User: The target is a bacterial HTH asnC-type domain-containing protein: MYQIDKLDKEIVNLLMKDGRLSAAFIARTIRGVSERAVRYRIDRMVEAGVIRISAIVNPKSIGFNVVADVMLEVEADSLQDVAHRMALYECVSYVAYAIGDTDLSVQVIARDNNEVYRFVIEVIGKTPGVRKTSTMIVPQVLKDVYQWHIPTASFRYDMPEDRSS

The starting nanobody, numbered sequentially along its chain, is: QVQLVESGGGLVQAGGSLRLSCAASGFTSSNYVAHWYRQAPGKEREWVAAINSRGDLTHYADSVKGRFTISRDNAKNTVYLQMNSLKPEDTAVYYCNVLGYFPSDEGGSYWGQGTQVTVSA

Predicted structure:
Amino acid sequence: MYQIDKLDKEIVNLLMKDGRLSAAFIARTIRGVSERAVRYRIDRMVEAGVIRISAIVNPKSIGFNVVADVMLEVEADSLQDVAHRMALYECVSYVAYAIGDTDLSVQVIARDNNEVYRFVIEVIGKTPGVRKTSTMIVPQVLKDVYQWHIPTASFRYDMPEDRSS
Amino acid sequence: QVQLVESGGGLVQAGGSLRLSCAASGFTSSNYVAHWYRQAPGKEREWVAAINSRGDLTHYADSVKGRFTISRDNAKNTVYLQMNSLKPEDTAVYYCNVLGYFPSDEGGSYWGQGTQVTVSA
């Protein structure tokens, strides 16, 4: 498990606002740390897979106006096959195993409702092992996974500390 | 118009190898998920393997995992199935299936006419 410290968290939270920030700018903003130290920590976190710096696309801005969450009930012995097959499609933005009444959660991003309908009926519904689908159109995403920030409480509370000092 | 043409089938001894090809024409891009299916005499058609549009993600039925490899060459708009360690139970007509959704306007599921694979003991 990577040991994220206070400085790493401050660097990451700045990069999550703008991934193009220079190490020099970050060092000036945080204060008390050199540009070289910031660069080293960024490189270390990227190499360790703690962060990935990349572009985020807004689908609606380029004509992909519909987001749908599709919940699947799947035969128990088919779950892995169905999940991996769903992950093959470009219109599928994520596939997740679920525990409870729903076995898989699949999100579809499409140009219009007809594309969602065709994909659910002709691809998901005809995939061997799928028993039932439940489709919910998502009219607006208010906060997405890339907008999550490392909580401030985890700096103070969740760090493994020696309490004797 | 969209057409899929399979080739590479034939008669082979158990333990042998064959490479099937599926040439796709009439698509405006290679942006499709490709599948191989097979149907043995008297049996239902079964799914064998799939590959995404970029060719970097694949999935296989348990009965062929480790023996078959799906691949694609997008410059030639062709999908392949390399079949190694063939067994008599692999005897079937093999079909290429392509799903022409997103971002393609050619919507729908397309099938080739199939190619016969016969594996002798």

All structures and binding effects here are computed estimates, with no experimental test behind them.

How does N31Y+V33I+L57Y fare?

Advisor: This candidate is far less likely to bind, by the model. In the starting binder, Asn31 hydrogen-bonds to target Glu90, Val33 rests against target Leu88 and Tyr89, and Leu57 grazes the surface. With all three enlarged, no reliable binding mode emerges. Crowding is plausible, but no single change can be blamed.

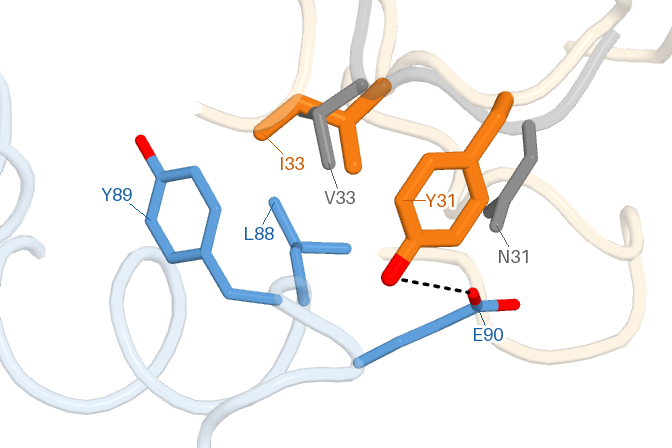
Binder changes V33I and N31Y are shown by target Leu88, Tyr89 and Glu90, with old side chains gray, new ones orange and target residues blue. Here and below, any dashes link polar atoms that lie close in one sampled model; some don't hold up in repeat predictions, and the text doesn't count them.

User: What about H59N+P103N+D105V?

Advisor: It is predicted to be very harmful. Binder His59, in CDR2, hydrogen-bonds to target Asp81 and lies against target His84, whereas binder Pro103 and Asp105 make little or no contact. The candidate cannot be placed with confidence, perhaps because the shorter asparagine cannot replace histidine's reach and ring surface.

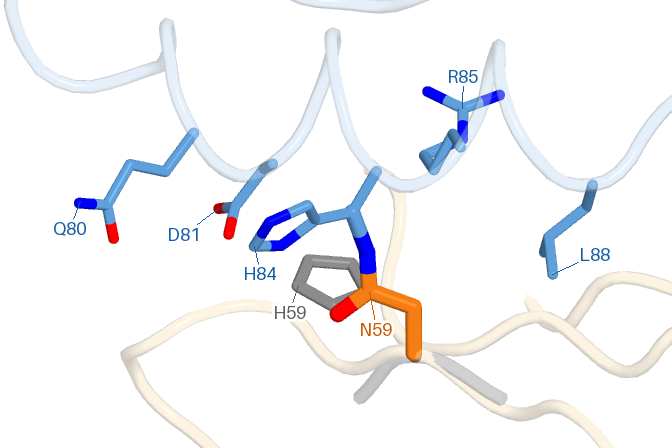
Binder change H59N appears near target Asp81, His84 and Arg85.

User: And L57I+Y101F?

Advisor: A much weaker binder is expected, so the starting design remains the baseline. Binder Leu57 only brushes target Ala87 and Leu88, and binder Tyr101 has no consistent partner. These sparse contacts do not explain why such conservative changes leave the complex uncertain.

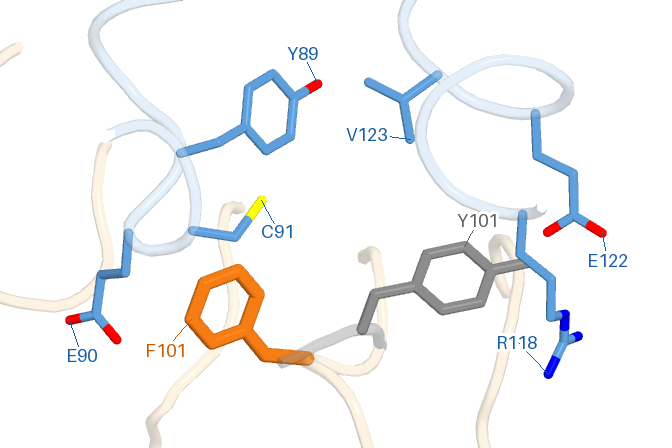
Binder change Y101F is drawn with target Glu90, Cys91, Arg118 and Glu122.

User: What does N31S+L99F+P103S do?

Advisor: It is computed to be favorable and becomes the baseline. In the binder's CDR3, Phe99 keeps leucine's contacts with target Tyr89 and Val123 and also reaches target Phe119, plausibly suiting this aromatic patch. Binder Ser31 only skims target Glu90, where asparagine made a hydrogen bond, and binder Ser103 has no regular contact.

Elsewhere, the backbones of binder Gly107 and Ser109 gain hydrogen bonds to target Arg118 and Glu122, respectively, while binder Phe102 leaves target Ala110. The credit belongs to the combination.

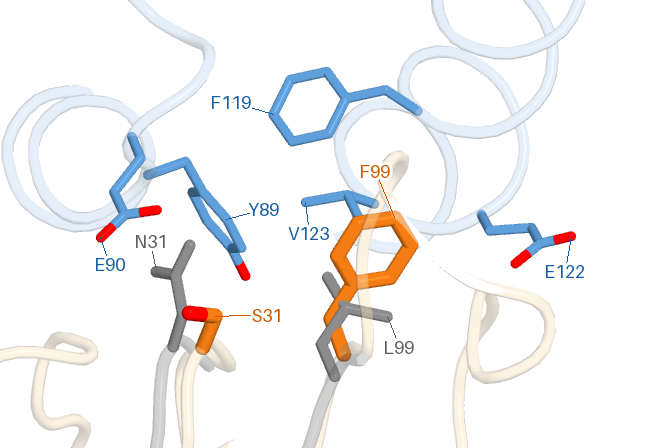
Binder changes L99F and N31S are shown with target Tyr89, Glu90, Phe119 and Val123.

User: How does H35M+N52L compare with that baseline?

Advisor: The model makes it far less likely to bind. Binder His35 hydrogen-bonds to target Tyr89, and binder Asn52 sits against target Leu88. The candidate has no dependable placement. Methionine is a poor hydrogen-bond partner, so losing the link to the tyrosine may contribute.

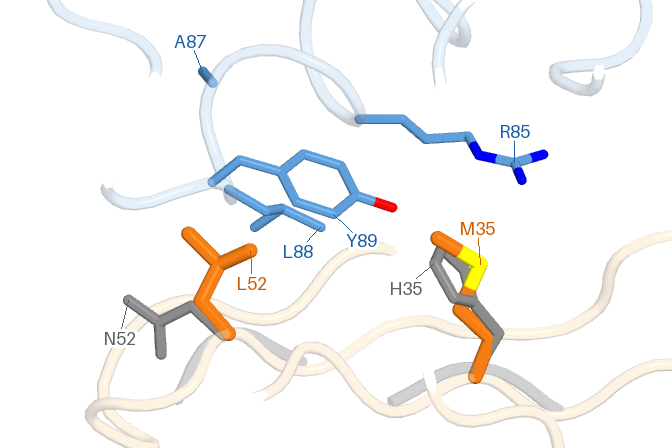
Binder changes H35M and N52L are overlaid on the baseline's pose beside target Leu88 and Tyr89.

User: What happens with A50L+S109T?

Advisor: This pair is computed to be strongly unfavorable. Binder Ala50 lightly touches target Leu88, and binder Ser109 bonds to target Glu122 through its backbone. Leucine may need more room than position 50 offers, though there is no convincing complex in which to check.

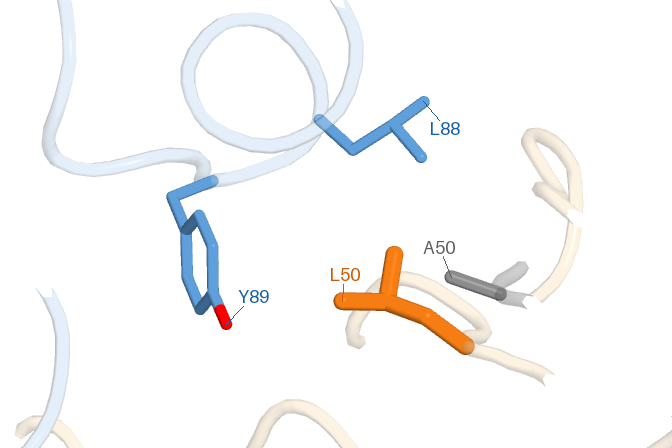
Binder change A50L is shown beside target Leu88 and Tyr89.

User: And D105P+S109V?

Advisor: It is predicted to be helpful, and both changes join the baseline. Binder position 105 has no lasting target contact before or after. Binder Val109 grazes target Glu122 and Val123, and the backbone hydrogen bonds from binder positions 107 and 109 disappear.

In exchange, binder Tyr101 settles against target Glu90, and binder Phe102 against target Arg118 and Glu122. Proline and valine both restrict backbone motion, so they may reshape CDR3 to present its aromatic rings better.

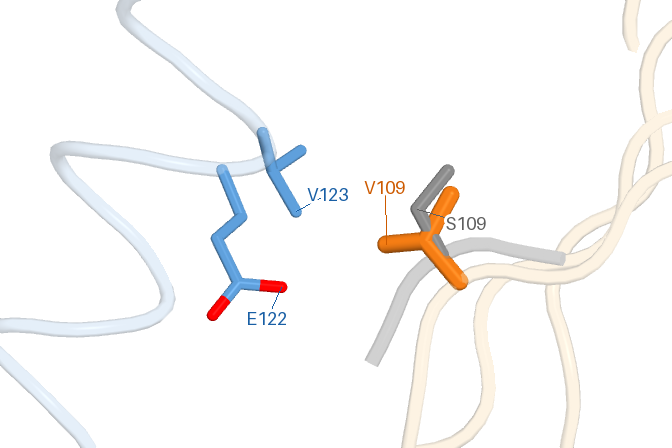
Binder change S109V appears with target Glu122 and Val123.

User: What is the effect of F99L+F102W?

Advisor: It is expected to be a much weaker binder. Binder Leu99 retains target Tyr89 and Val123 but loses Phe119. Binder Trp102 still meets target Phe119, but trades Arg118 and Glu122 for Cys91. Binder Tyr101 also loses its packing against target Glu90 and Cys91, as does binder Ser103 against target Arg111. The larger ring may displace the loop, although its effect is not isolated.

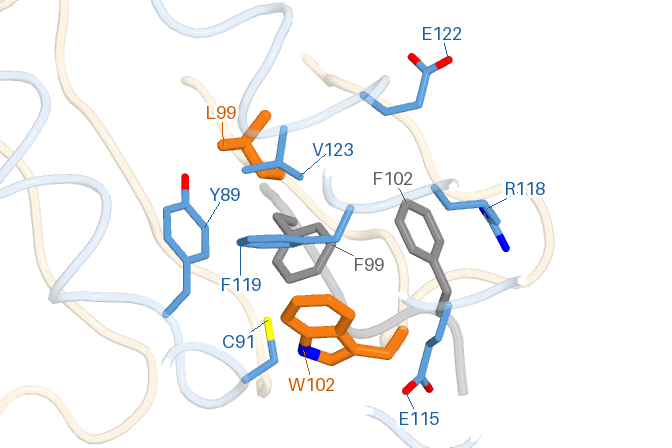
Binder changes F102W and F99L are drawn among target Tyr89, Cys91, Arg118, Phe119 and Glu122.

User: How about H35Y+F102S?

Advisor: The prediction is that it is very harmful, with no well-defined complex. Serine removes the ring that binder Phe102 lays against target Arg118, Phe119 and Glu122. Tyrosine may also be too long to reproduce binder His35's hydrogen bond to target Tyr89. Either could account for the result.

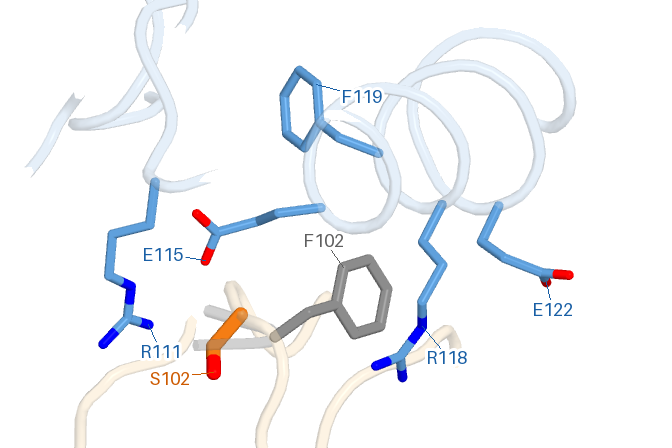
Binder change F102S is shown with target Arg118, Phe119 and Glu122.

User: What comes of A50T+F102R?

Advisor: Binding is far less likely, by the model, and the new contacts cannot be assigned reliably. Arginine replaces binder Phe102's aromatic packing with a positive charge near target Arg111 and Arg118, which might repel it despite the nearby glutamates. Threonine also adds bulk where binder Ala50 just reaches target Leu88.

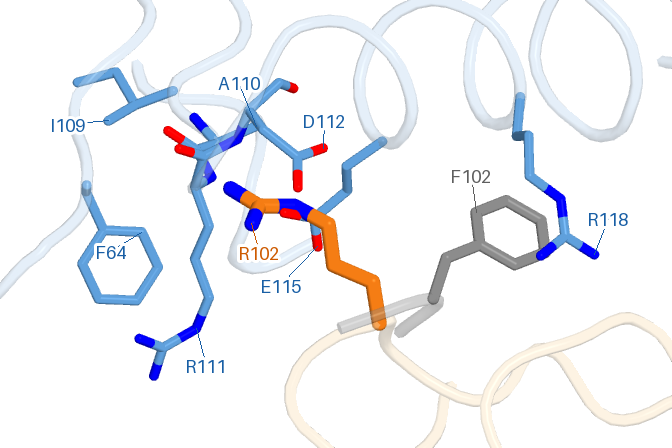
Binder change F102R is superimposed on the baseline's pose near target Arg111, Glu115 and Arg118.

User: And V33W+T58M+S103T?

Advisor: This candidate is computed to be highly unfavorable and finds no trustworthy fit. Tryptophan may be too large for binder Val33's place against target Leu88 and Tyr89. Binder Thr58 has only marginal contact, but binder Ser103 hydrogen-bonds to target Arg111 and Glu115 in this baseline, so an added methyl group there could matter too.

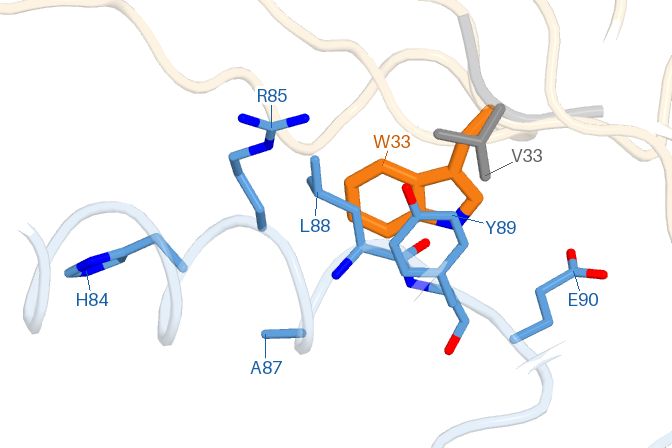
Binder change V33W is laid onto the baseline's pose beside target Leu88, Tyr89 and Glu90.

User: How does V33A+F99P do?

Advisor: A weaker binder is expected. Binder Ala33 keeps target Tyr89 but loses Leu88, while binder Pro99 keeps target Tyr89 and Val123 but loses Phe119. Binder Tyr101 shifts from target Glu90 and Cys91 to Arg118 and Glu122, and binder Phe102 lets go of target Arg118. Thinner packing at position 33 or proline's constrained backbone may outweigh the new contacts.

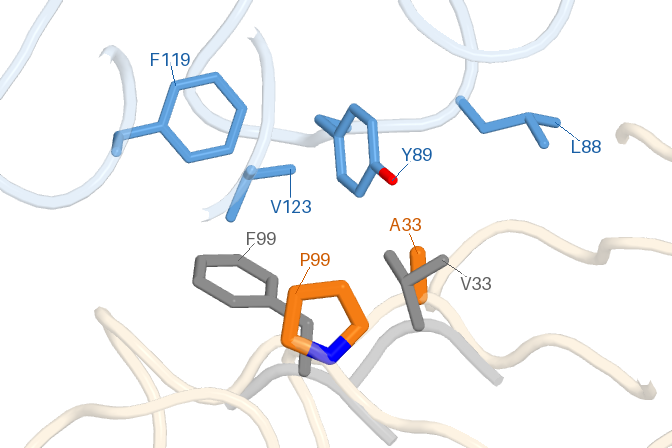
Binder changes F99P and V33A appear with target Leu88, Tyr89, Phe119 and Val123.

User: What about F99Y+Y101G?

Advisor: It is predicted to be harmless, with no clear gain, so the baseline stays. Binder Tyr99 meets target Tyr89, Phe119 and Val123 just as phenylalanine does. Binder Gly101 gives up tyrosine's packing against target Glu90 and Cys91 and its hydrogen bond to the Glu90 backbone. Those contacts seem dispensable, unless the change at 99 compensates.

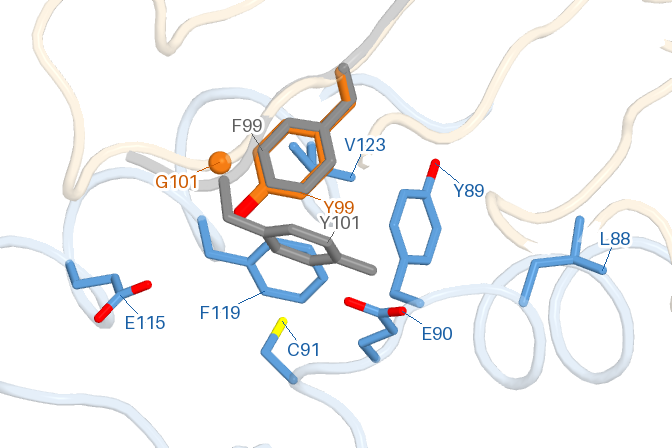
Binder changes F99Y and Y101G are drawn with target Tyr89, Glu90, Cys91 and Phe119.

User: And L57V+Y101L+F102E?

Advisor: This set is computed to be unfavorable. Binder Val57 gains firmer contact with target Leu88, and binder Leu101 lies against target Cys91 and Glu115, leaving Glu90. However, binder Glu102 merely brushes target Arg111, Glu115 and Arg118, and binder Ser103 loses its packing against target Arg111. A negative charge appears to be a poor substitute for the phenyl ring, even near arginines.

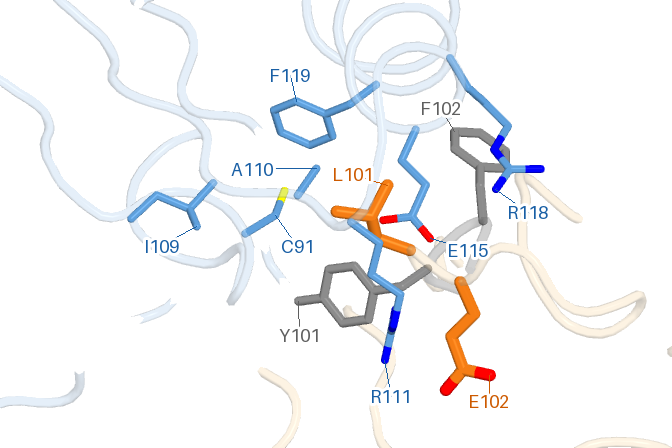
Binder changes Y101L and F102E are shown among target Cys91, Arg111, Glu115 and Arg118.

User: What does S29N+F99V do?

Advisor: It is expected to give a stronger binder and becomes the baseline. Binder position 29 has no steady partner either way. Binder Val99 keeps target Tyr89 but gives up Phe119 and Val123, while binder Tyr101 moves from target Glu90 and Cys91 to Glu115. The contacts alone do not explain the gain, though a compact, branched valine may help position CDR3.

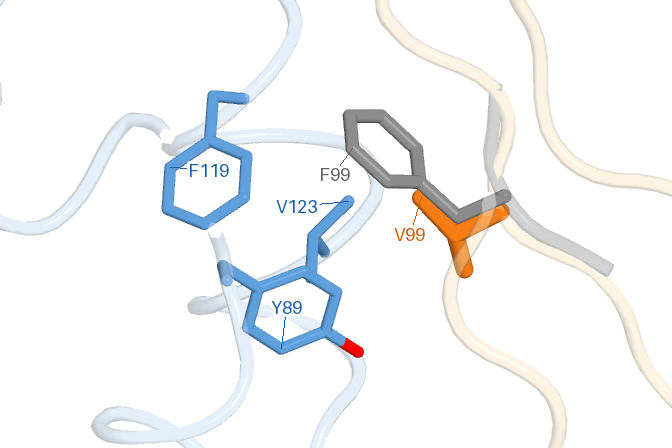
Binder change F99V appears with target Tyr89, Phe119 and Val123.

User: Which design is best overall?

Advisor: It is this baseline, carrying S29N+N31S+L99V+P103S+D105P+S109V. By the model, it is far more likely to bind than the starting nanobody, although confidence in its interface is only moderate.

Its sequence is: QVQLVESGGGLVQAGGSLRLSCAASGFTNSSYVAHWYRQAPGKEREWVAAINSRGDLTHYADSVKGRFTISRDNAKNTVYLQMNSLKPEDTAVYYCNVVGYFSSPEGGVYWGQGTQVTVSA

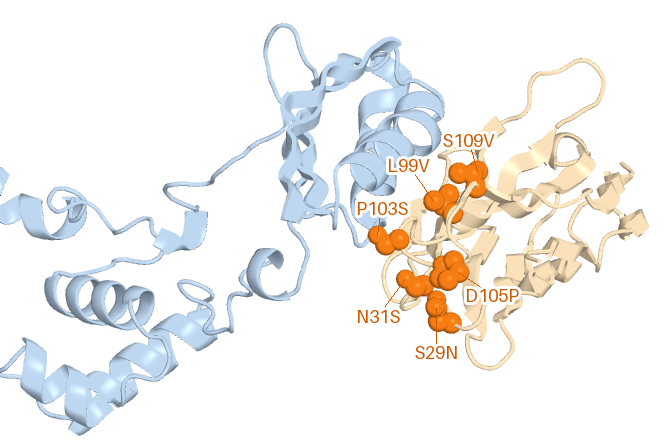
The whole final complex shows the target in pale blue and the binder in pale orange, with side chains that differ from the start as orange spheres.

User: What does this target want from a binder?

Advisor: The predictions favor modestly sized side chains around target Leu88 and Tyr89, supplied by binder Val33, Asn52 and Val99, with binder His35 hydrogen-bonding to the tyrosine. Polar partners flank this patch: binder Ser31 and Ser53 bond to target Glu90, binder His59 to target Asp81, and framework Tyr37 to target Arg85, which framework Trp47 also lies against.

In CDR3, they favor binder Phe102 against target Arg118, Phe119, Glu122 and Val123, with binder Tyr101 and Ser103 hydrogen-bonding to target Glu115. Binder Pro105 and Val109 may support that loop shape, and position 99 can be valine or aromatic.

The predictions argue against enlarging binder positions 33 or 50, replacing binder His35 or His59, or making binder position 102 small, charged or bulkier. Since every candidate combines changes, these preferences for individual positions remain inferences.